# Mutating a minibinder against a DUF4145 domain-containing protein

The target is a DUF4145 domain-containing protein.

Target sequence: MSLWTPPGAELGEFALPEPDPRMVKLRGGVDEHCQSCPLTYGRLKACAESWIITSTTPEGPATLLRTARGMFALGFYLYEQVSVACVQSIFAVEVALKQRLERGGSFNDLINIALDEGLVSAHVADIVKTGRVLRNRFVHEGRQPVWTFGMADEIIGASYRLVGELYPENEWSGSGSS

Starting binder sequence: RDDDDDKERVRRFFLRHFESFEEEIEDVERELDHNKGGEDSEDLIEMLNDLIEDFIEAYEDFREILEEL

Folding the sequences together gives this model.
């Protein structure tokens, strides 16, 4: 019985992939010498690291959110990862909703229940519902919409925020202040 | 009722980001005017062309999405 044997056993060290051609031309901001700064993997990663996963978030949704963070930054090497990151973040919201509410059902039903119970804010829910509509179009048609990083940042950031509203940081019952 | 709101929700989302596209294009055009003939002018022209192509693609997707909703 043989195990799976992939090609390239003679290949030594790995090589990094080439940047996506669309990303090589992009700039973000200027440096202290008034020169435009290239948009880099490290800058995308820093942007994604600003999205907070609360300490009370269960491991399932948390893992999905960390994956979305990585996918967003990997858009530097494969632009389509930006769309995948958005889809991943919506999956994290759905899993978090089902677990927090201890029920199944449609995404819209779950988010509306969370709204009615005061667990999530209407503004954040509105953005996440937009992300779901765009995700469903991608899933059913196989066509990725054109995402700007601003669009993706808003969808993914709202997904992080909504999961954090479902699983807020612990509040201290005792106070260290007056 | 939520399904009826999806079209307006998506419309607001795209309009916010399309205004941002227009502002970016205008900013690059101003930078190009300030740097006419400079070392960065060819890079700015390429950036402007890429932004315009992205805007056209996003607009076509936006129109199709709203027609289907």
């Amino acid at each position: 019985m043989s195990l799976w044997t992939p090609p390239g056993a003679e290949l030594g060290e790995f090589a990094l992939p080439e940047p996506d051609p669309r990303m090589v031309k992009l700039r973000g901001g200027v440096d202290e010498h008034c020169q435009s700064c290239p948009l880099t993997y490290g800058r995308l990663k820093a942007c994604a690291e600003s999205w907070i996963i609360t300490s009370t978030t269960p491991e399932g949704p948390a893992t999905l959110l960390r994956t979305a963070r990585g996918m967003f930054a990997l858009g530097f090497y494969l632009y389509e990862q930006v769309s995948v990151a958005c889809v991943q973040s919506i999956f994290a919201v759905e899993v978090a909703l089902k677990q927090r509410l201890e029920r199944g059902g449609s995404f819209n039903d779950l988010i509306n229940i969370a709204l009615d119970e005061g667990l999530v804010s209407a503004h954040v829910a509105d953005i996440v519902k937009t992300g779901r509509v765009l995700r469903n179009r991608f899933v059913h048609e196989g066509r990725q919409p054109v995402w700007t990083f601003g669009m993706a940042d808003e969808i993914i950031g709202a997904s992080y925020r909504l999961v954090g509203e479902l699983y807020p940081e612990n509040e201290w019952s005792g106070s260290g202040s007056s | 009722r939520d399904d009826d709101d999806d079209k307006e929700r998506v419309r607001r989302f795209f309009l916010r980001h399309f205004e941002s596209f227009e502002e970016e294009i205008e900013d690059v055009e101003r930078e190009l005017d300030h740097n006419k003939g400079g070392e960065d002018s060819e890079d700015l022209i390429e950036m402007l062309n890429d932004l315009i192509e992205d805007f056209i693609e996003a607009y076509e997707d936006f129109r199709e999405i709203l027609e289907e909703l």

Every structure and binding outcome described here is computed rather than measured.

## R9Q and E64I

Problem: How does the starting binder respond to R9Q in helix 1 and E64I in helix 2?

Solution: It is predicted to bind worse, so the starting sequence remains the working design. Binder R9 forms a salt bridge with target D126, and E64 pairs with target R137 and R143. Neither replacement is charged, which may explain the decline, but the mutant cannot be placed reliably on the target.

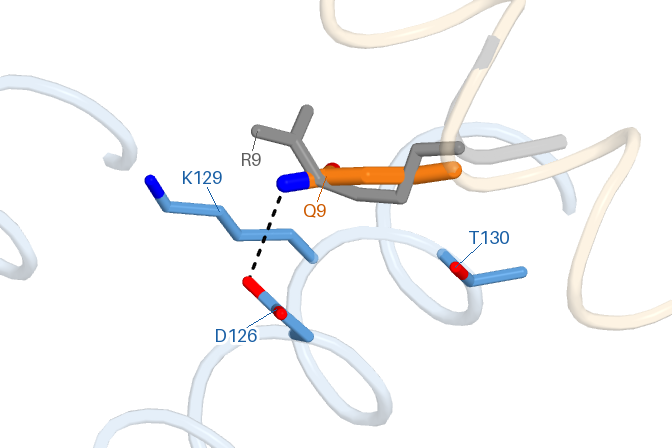
R9Q beside target D126, K129 and T130, with the old side chain in gray, the new one in orange and target residues in blue. Dashes in these pictures mark polar contacts in a single prediction; only those that persist from model to model count as bonds in the text.

## D2S, F14N and E64L

Problem: What follows from combining D2S and F14N in helix 1 with E64L?

Solution: The modelled interaction gets much weaker, and the mutations are dropped. Binder D2 has no lasting partner, but F14 rests against the hydrophobic target residues L134 and M151. A small, polar asparagine probably covers them poorly, while leucine cannot keep the salt bridges of E64. With no dependable model of the complex, both explanations are tentative.

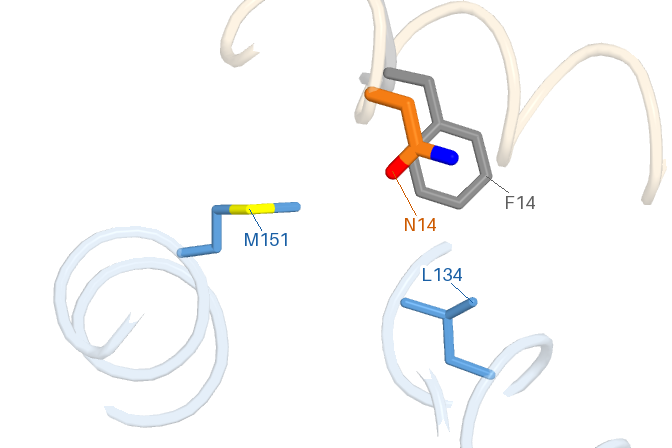
F14N with target L134 and M151.

## F21Q and E57Y

Problem: F21Q removes an aromatic ring from helix 1, and E57Y adds one to helix 2. What is the net effect?

Solution: Predicted binding is about the same, and neither mutation is kept. Binder F21 lies against target T148 and E57 against target V146, whereas their replacements only graze these partners. The salt bridge from E64 to target R137 also goes, while binder D61 gains contact with V146. This region seems to tolerate some rearrangement.

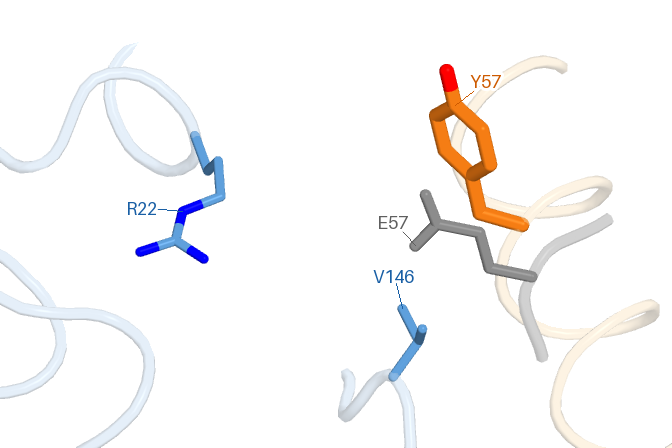
E57Y with target R22 and V146.

## D6I, F21M and E57Y

Problem: What happens when E57Y comes with D6I and F21M in helix 1?

Solution: The modelled interface deteriorates, leaving the working design unchanged. Binder D6 touches target V133, so isoleucine might seem a natural match, yet no trustworthy bound arrangement emerges. Since the previous design tolerates changes at 21 and 57, D6I is a reasonable suspect, although F21M cannot be excluded.

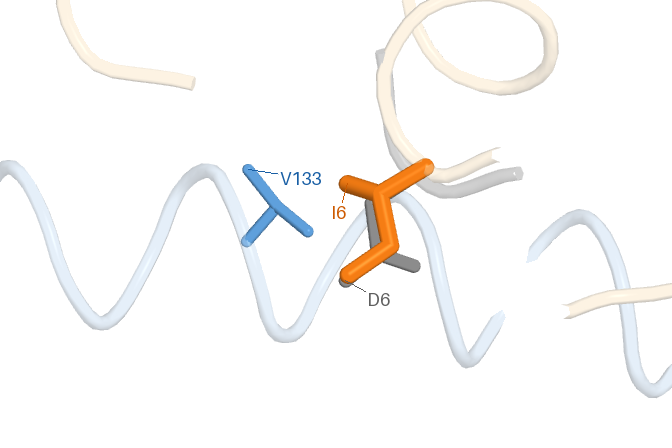
D6I with target V133.

## F13L, E46Y and E64P

Problem: How does the binder fare with F13L in helix 1 and E46Y and E64P in helix 2?

Solution: It is predicted to bind far worse and is set aside. Binder F13 nestles among target T130, L134, M151, E154 and I155, a space that leucine may underfill. Proline at 64 removes a charge and probably distorts the helix, while E46 has no regular contact to lose. The mutant's placement is too uncertain to test these ideas.

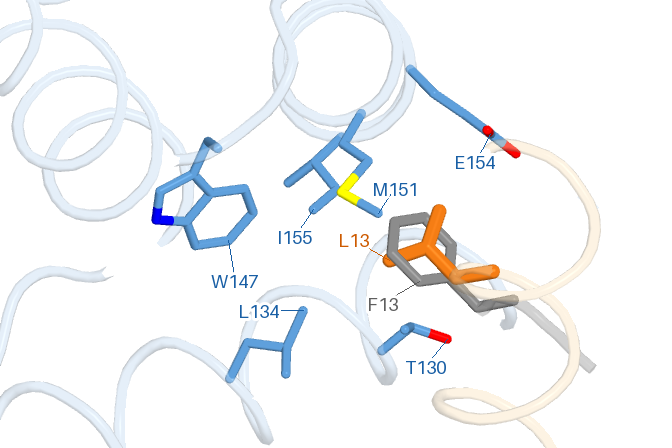
F13L among target T130, L134, W147, M151, E154 and I155.

## F14Y

Problem: F14Y adds a hydroxyl group to a ring in helix 1. What does that do?

Solution: The modelled interaction gets stronger, and F14Y enters the working design. Tyrosine stays against target M151 but loses L134, and binder R9 loses contact with target T130. These contacts do not explain the gain. Taken with the design containing F14N, the result suggests that this site accepts polarity as long as the ring remains.

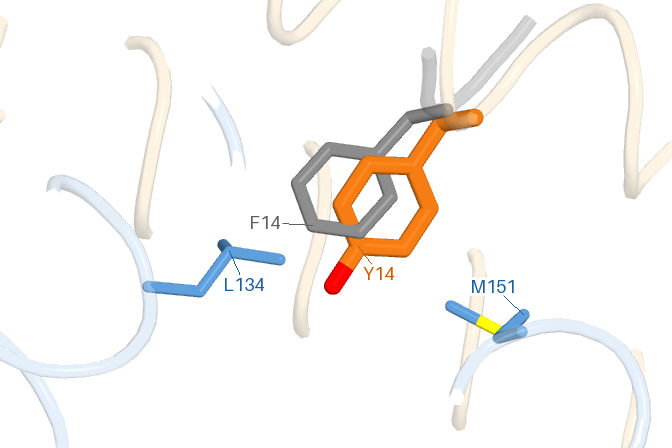
F14Y with target L134 and M151.

## E31G, D61T and L69A

Problem: What comes of E31G in helix 1, D61T in helix 2 and L69A at the binder's tail?

Solution: This design is predicted to bind worse and is discarded. Binder E31 hydrogen-bonds to the backbone of target Q35 and S36, whereas glycine merely brushes target C34. D61T gives up a hydrogen bond to the backbone of target V146, leaving faint contact with F138 and P145. Alanine at 69 no longer reaches target V133. Any of these losses could contribute.

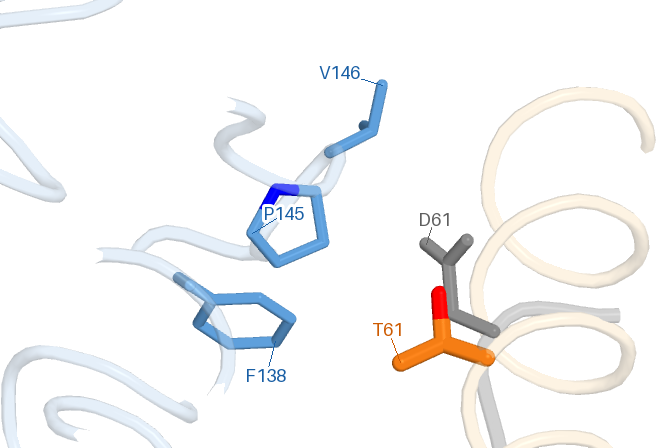
D61T with target F138, P145 and V146.

## D2Q, M47I and A58V

Problem: How do D2Q, near the binder's beginning, and M47I and A58V in helix 2 affect the complex?

Solution: The modelled interface improves, and all three are carried forward. Binder A58 hardly reaches target V146, but the larger valine meets both V146 and M151. Isoleucine at 47 touches target R27 and S36 more lightly than methionine does, and position 2 remains unengaged. Elsewhere, binder D61 and E68 gain salt bridges to target R137 and R143, respectively. Better hydrophobic filling at 58 is a plausible cause, though it is not tested alone.

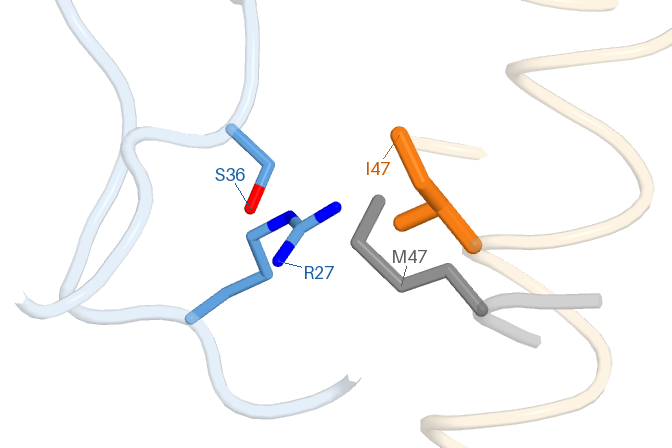
M47I with target R27 and S36.

## R9V and E31N

Problem: R9V and E31N each remove a charge from helix 1. What is the result?

Solution: The binder is predicted to bind better, and this becomes the working design. V9 gives up the salt bridge to target D126 but still lies against D126 and K129, and a backbone hydrogen bond links it to target T130. Removing a positive charge beside K129 may relieve repulsion. Binder N31 settles closer to target C34, as do D40 and L44. The earlier design with R9Q also removes that charge yet fares worse, so side-chain shape or the accompanying mutations probably matter.

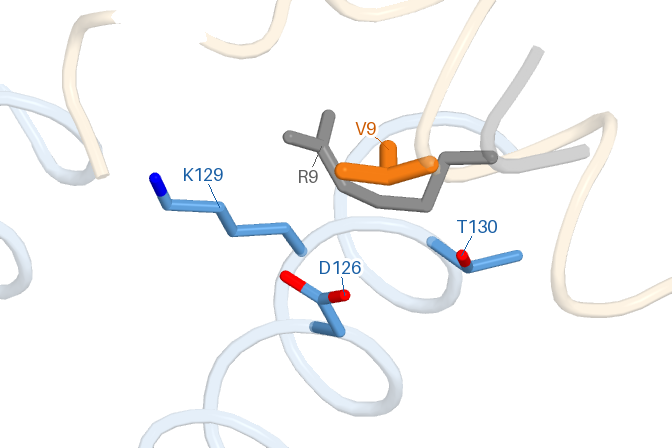
R9V with target D126, K129 and T130.

## R1V, V10H and I47Q

Problem: What is the effect of R1V at the binder's tip, V10H in helix 1 and I47Q in helix 2?

Solution: The modelled interaction gets weaker, so none is retained. Binder V10 sits against target V133, while the bulkier, more polar histidine only skims target T130 and L134. Position 47 loses target S36, and binder D40 and L44 lose target C34. Position 1 stays free throughout, making lost packing around 10 or 47 the likelier cause.

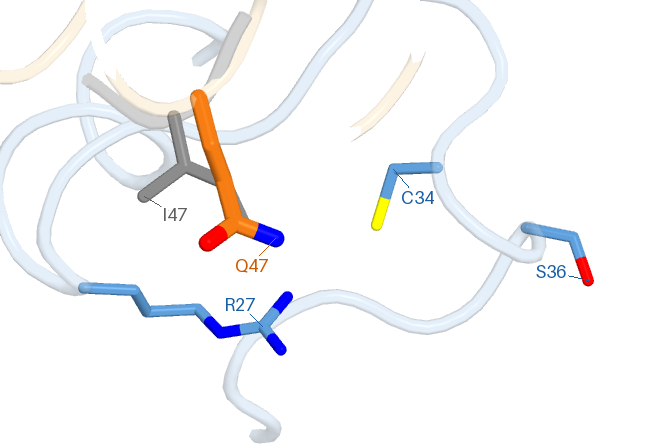
I47Q with target R27, C34 and S36.

## E8R, E46Q and D54T

Problem: E8R in helix 1 and E46Q and D54T in helix 2 replace acidic residues that lack stable target partners. What changes?

Solution: The modelled interface improves, and the working design takes all three. Binder R8 forms a salt bridge with target D126, although it also lies near the positive K129. T54 lightly touches target L26 and T148, Q46 stays unengaged, and V9 gains packing against target T130. The new charge pair may be the main benefit, but this design cannot separate the contributions.

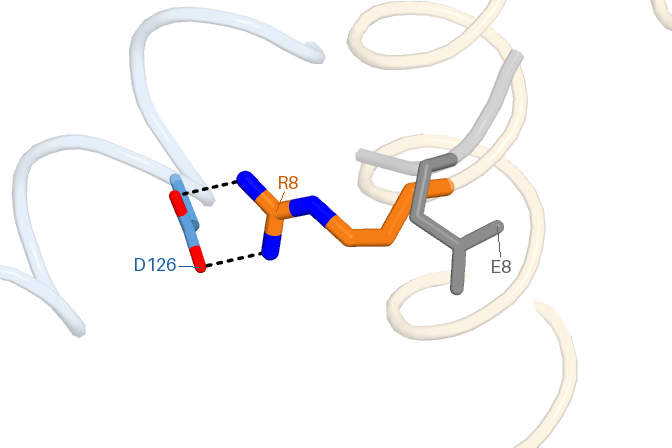
E8R with target D126.

## D27L

Problem: What does replacing an acid with a hydrophobic side chain, D27L in helix 1, do?

Solution: Predicted binding is essentially unchanged, and the working design keeps D27. Leucine preserves the contact with target V30 and extends to C34, both suitable partners for a nonpolar side chain. Meanwhile, binder E64 loses its salt bridge to target R137. The extra packing brings no clear net benefit.

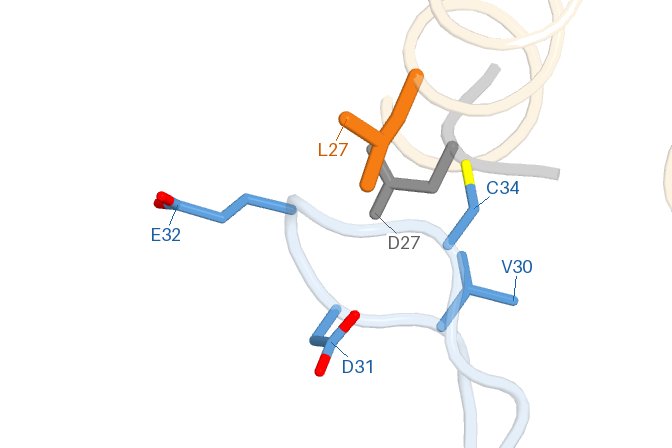
D27L with target V30, D31, E32 and C34.

## D27L, N35T and D40K

Problem: What happens when D27L is joined by N35T in helix 1 and D40K in helix 2?

Solution: The modelled interaction gets stronger, and all three are adopted. L27 again meets target V30 and C34, while positions 35 and 40 have no consistent partner before or after. Binder F13, H17 and E24 gain packing against target I127, E154 and R27, respectively, and D61 and E64 lose salt bridges to target R137. Because D27L alone is neutral, N35T, D40K or both appear to contribute, perhaps by altering overall charge or how the helices sit.

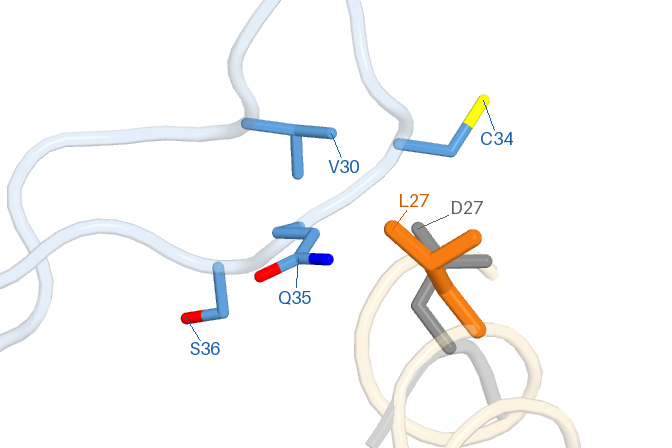
D27L with target V30, C34, Q35 and S36.

## E42A

Problem: How does trimming a glutamate in helix 2, E42A, affect the design?

Solution: The modelled interaction holds about level, and the mutation is not kept. Neither side chain engages the target persistently, which fits the outcome. Binder F13 loses its contact with target I127 at no evident cost.

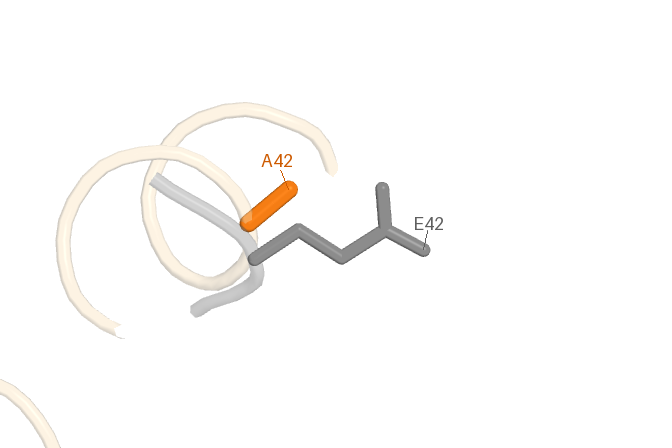
E42A, with no target residue near enough to be drawn.

## R8V

Problem: What follows when R8V puts a short, neutral side chain in helix 1?

Solution: The design is predicted to bind worse, so R8 stays. Valine loses the salt bridge to target D126 and finds no other partner. Binder V9 also loses packing against target T130, and E24 against target R27 and V30, although other residues gain contacts with target V30 and C34. This single mutation suggests that arginine's attraction to D126 outweighs its repulsion from target K129.

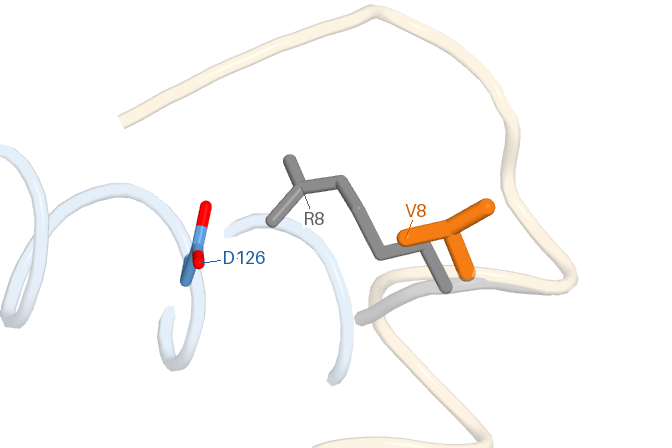
R8V with target D126.

## D5S, R16I and E53Q

Problem: D5S and R16I in helix 1 and E53Q in helix 2 all remove charges. How does the complex respond?

Solution: The modelled interface deteriorates, and the working design stands. Binder D5 pairs with target K129 and R16 with target E154, and neither salt bridge survives. Position 53 loses only a glancing contact with target K25. The broken charge pairs are the likeliest cause, and a restored bridge from binder E64 to target R137 apparently does not compensate.

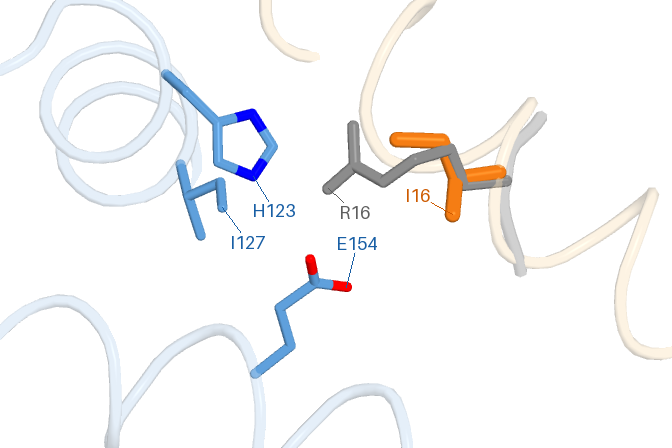
R16I with target H123, I127 and E154.

## D33A, I45E and E68D

Problem: What results from D33A in helix 1 together with I45E and E68D in helix 2?

Solution: The design is predicted to bind about equally well and is not adopted. Binder positions 33 and 45 have no settled target contact in either form. The shorter aspartate at 68 keeps the salt bridges to target R137 and R143 and is no longer close to the negative E141, with no evident advantage.

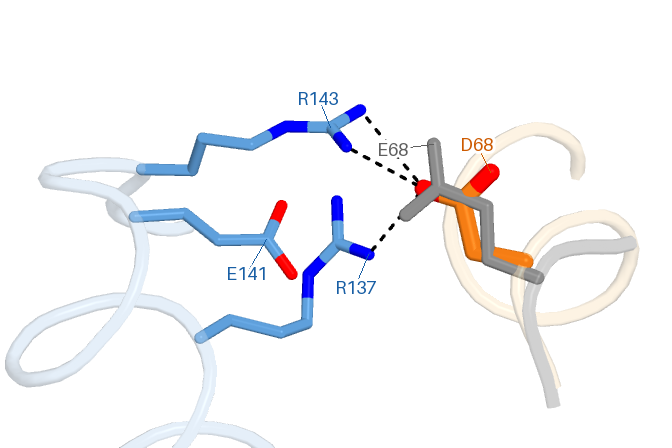
E68D with target R137, E141 and R143.

## The accumulated mutations

The best design overall is the one formed by adding D27L, N35T and D40K. It also carries D2Q, E8R, R9V, F14Y, E31N, E46Q, M47I, D54T and A58V. It is predicted to bind far better than the starting binder, and its interface is modelled with confidence.

Final binder sequence: RQDDDDKRVVRRFYLRHFESFEEEIELVERNLDHTKGGEKSEDLIQILNDLIETFIEVYEDFREILEEL

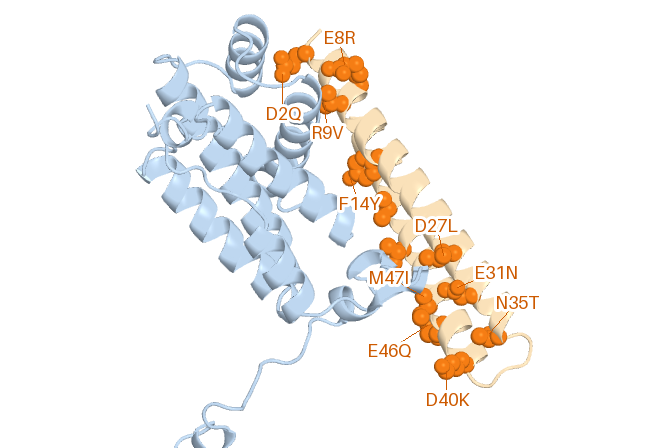
The whole final complex, with the target in pale blue, the binder in pale orange and side chains that differ from the start as orange spheres.

## What this target wants from a binder

The predictions favor a largely hydrophobic centre. Aromatic F13 and Y14 on the binder meet target M151, with tyrosine preferred to phenylalanine at 14. Compact valines suit position 9 beside target T130, position 10 against V133, and position 58 against V146 and M151. Farther along, binder L27 covers target V30 and C34, though it brings no gain alone.

Around that centre, the models favor complementary charges: positive R8 and R12 for target D126, positive R16 for target E154, negative D5 and D6 for target K129 and R132, and acids at 64 and 68 near target R143. Of these, only R8 is tested in isolation. Binder N31 and D61 add hydrogen bonds to the target backbone at C34 and V146.

The predictions argue against shrinking the aromatic residues at 13 and 14, placing a bulky polar residue at 10, putting proline in helix 2, or removing the charges at 5, 6, 8, 16, 61 and 64. Most of these cautions are inferred from mutations made together, so they are less certain than the preferences for Y14 and R8.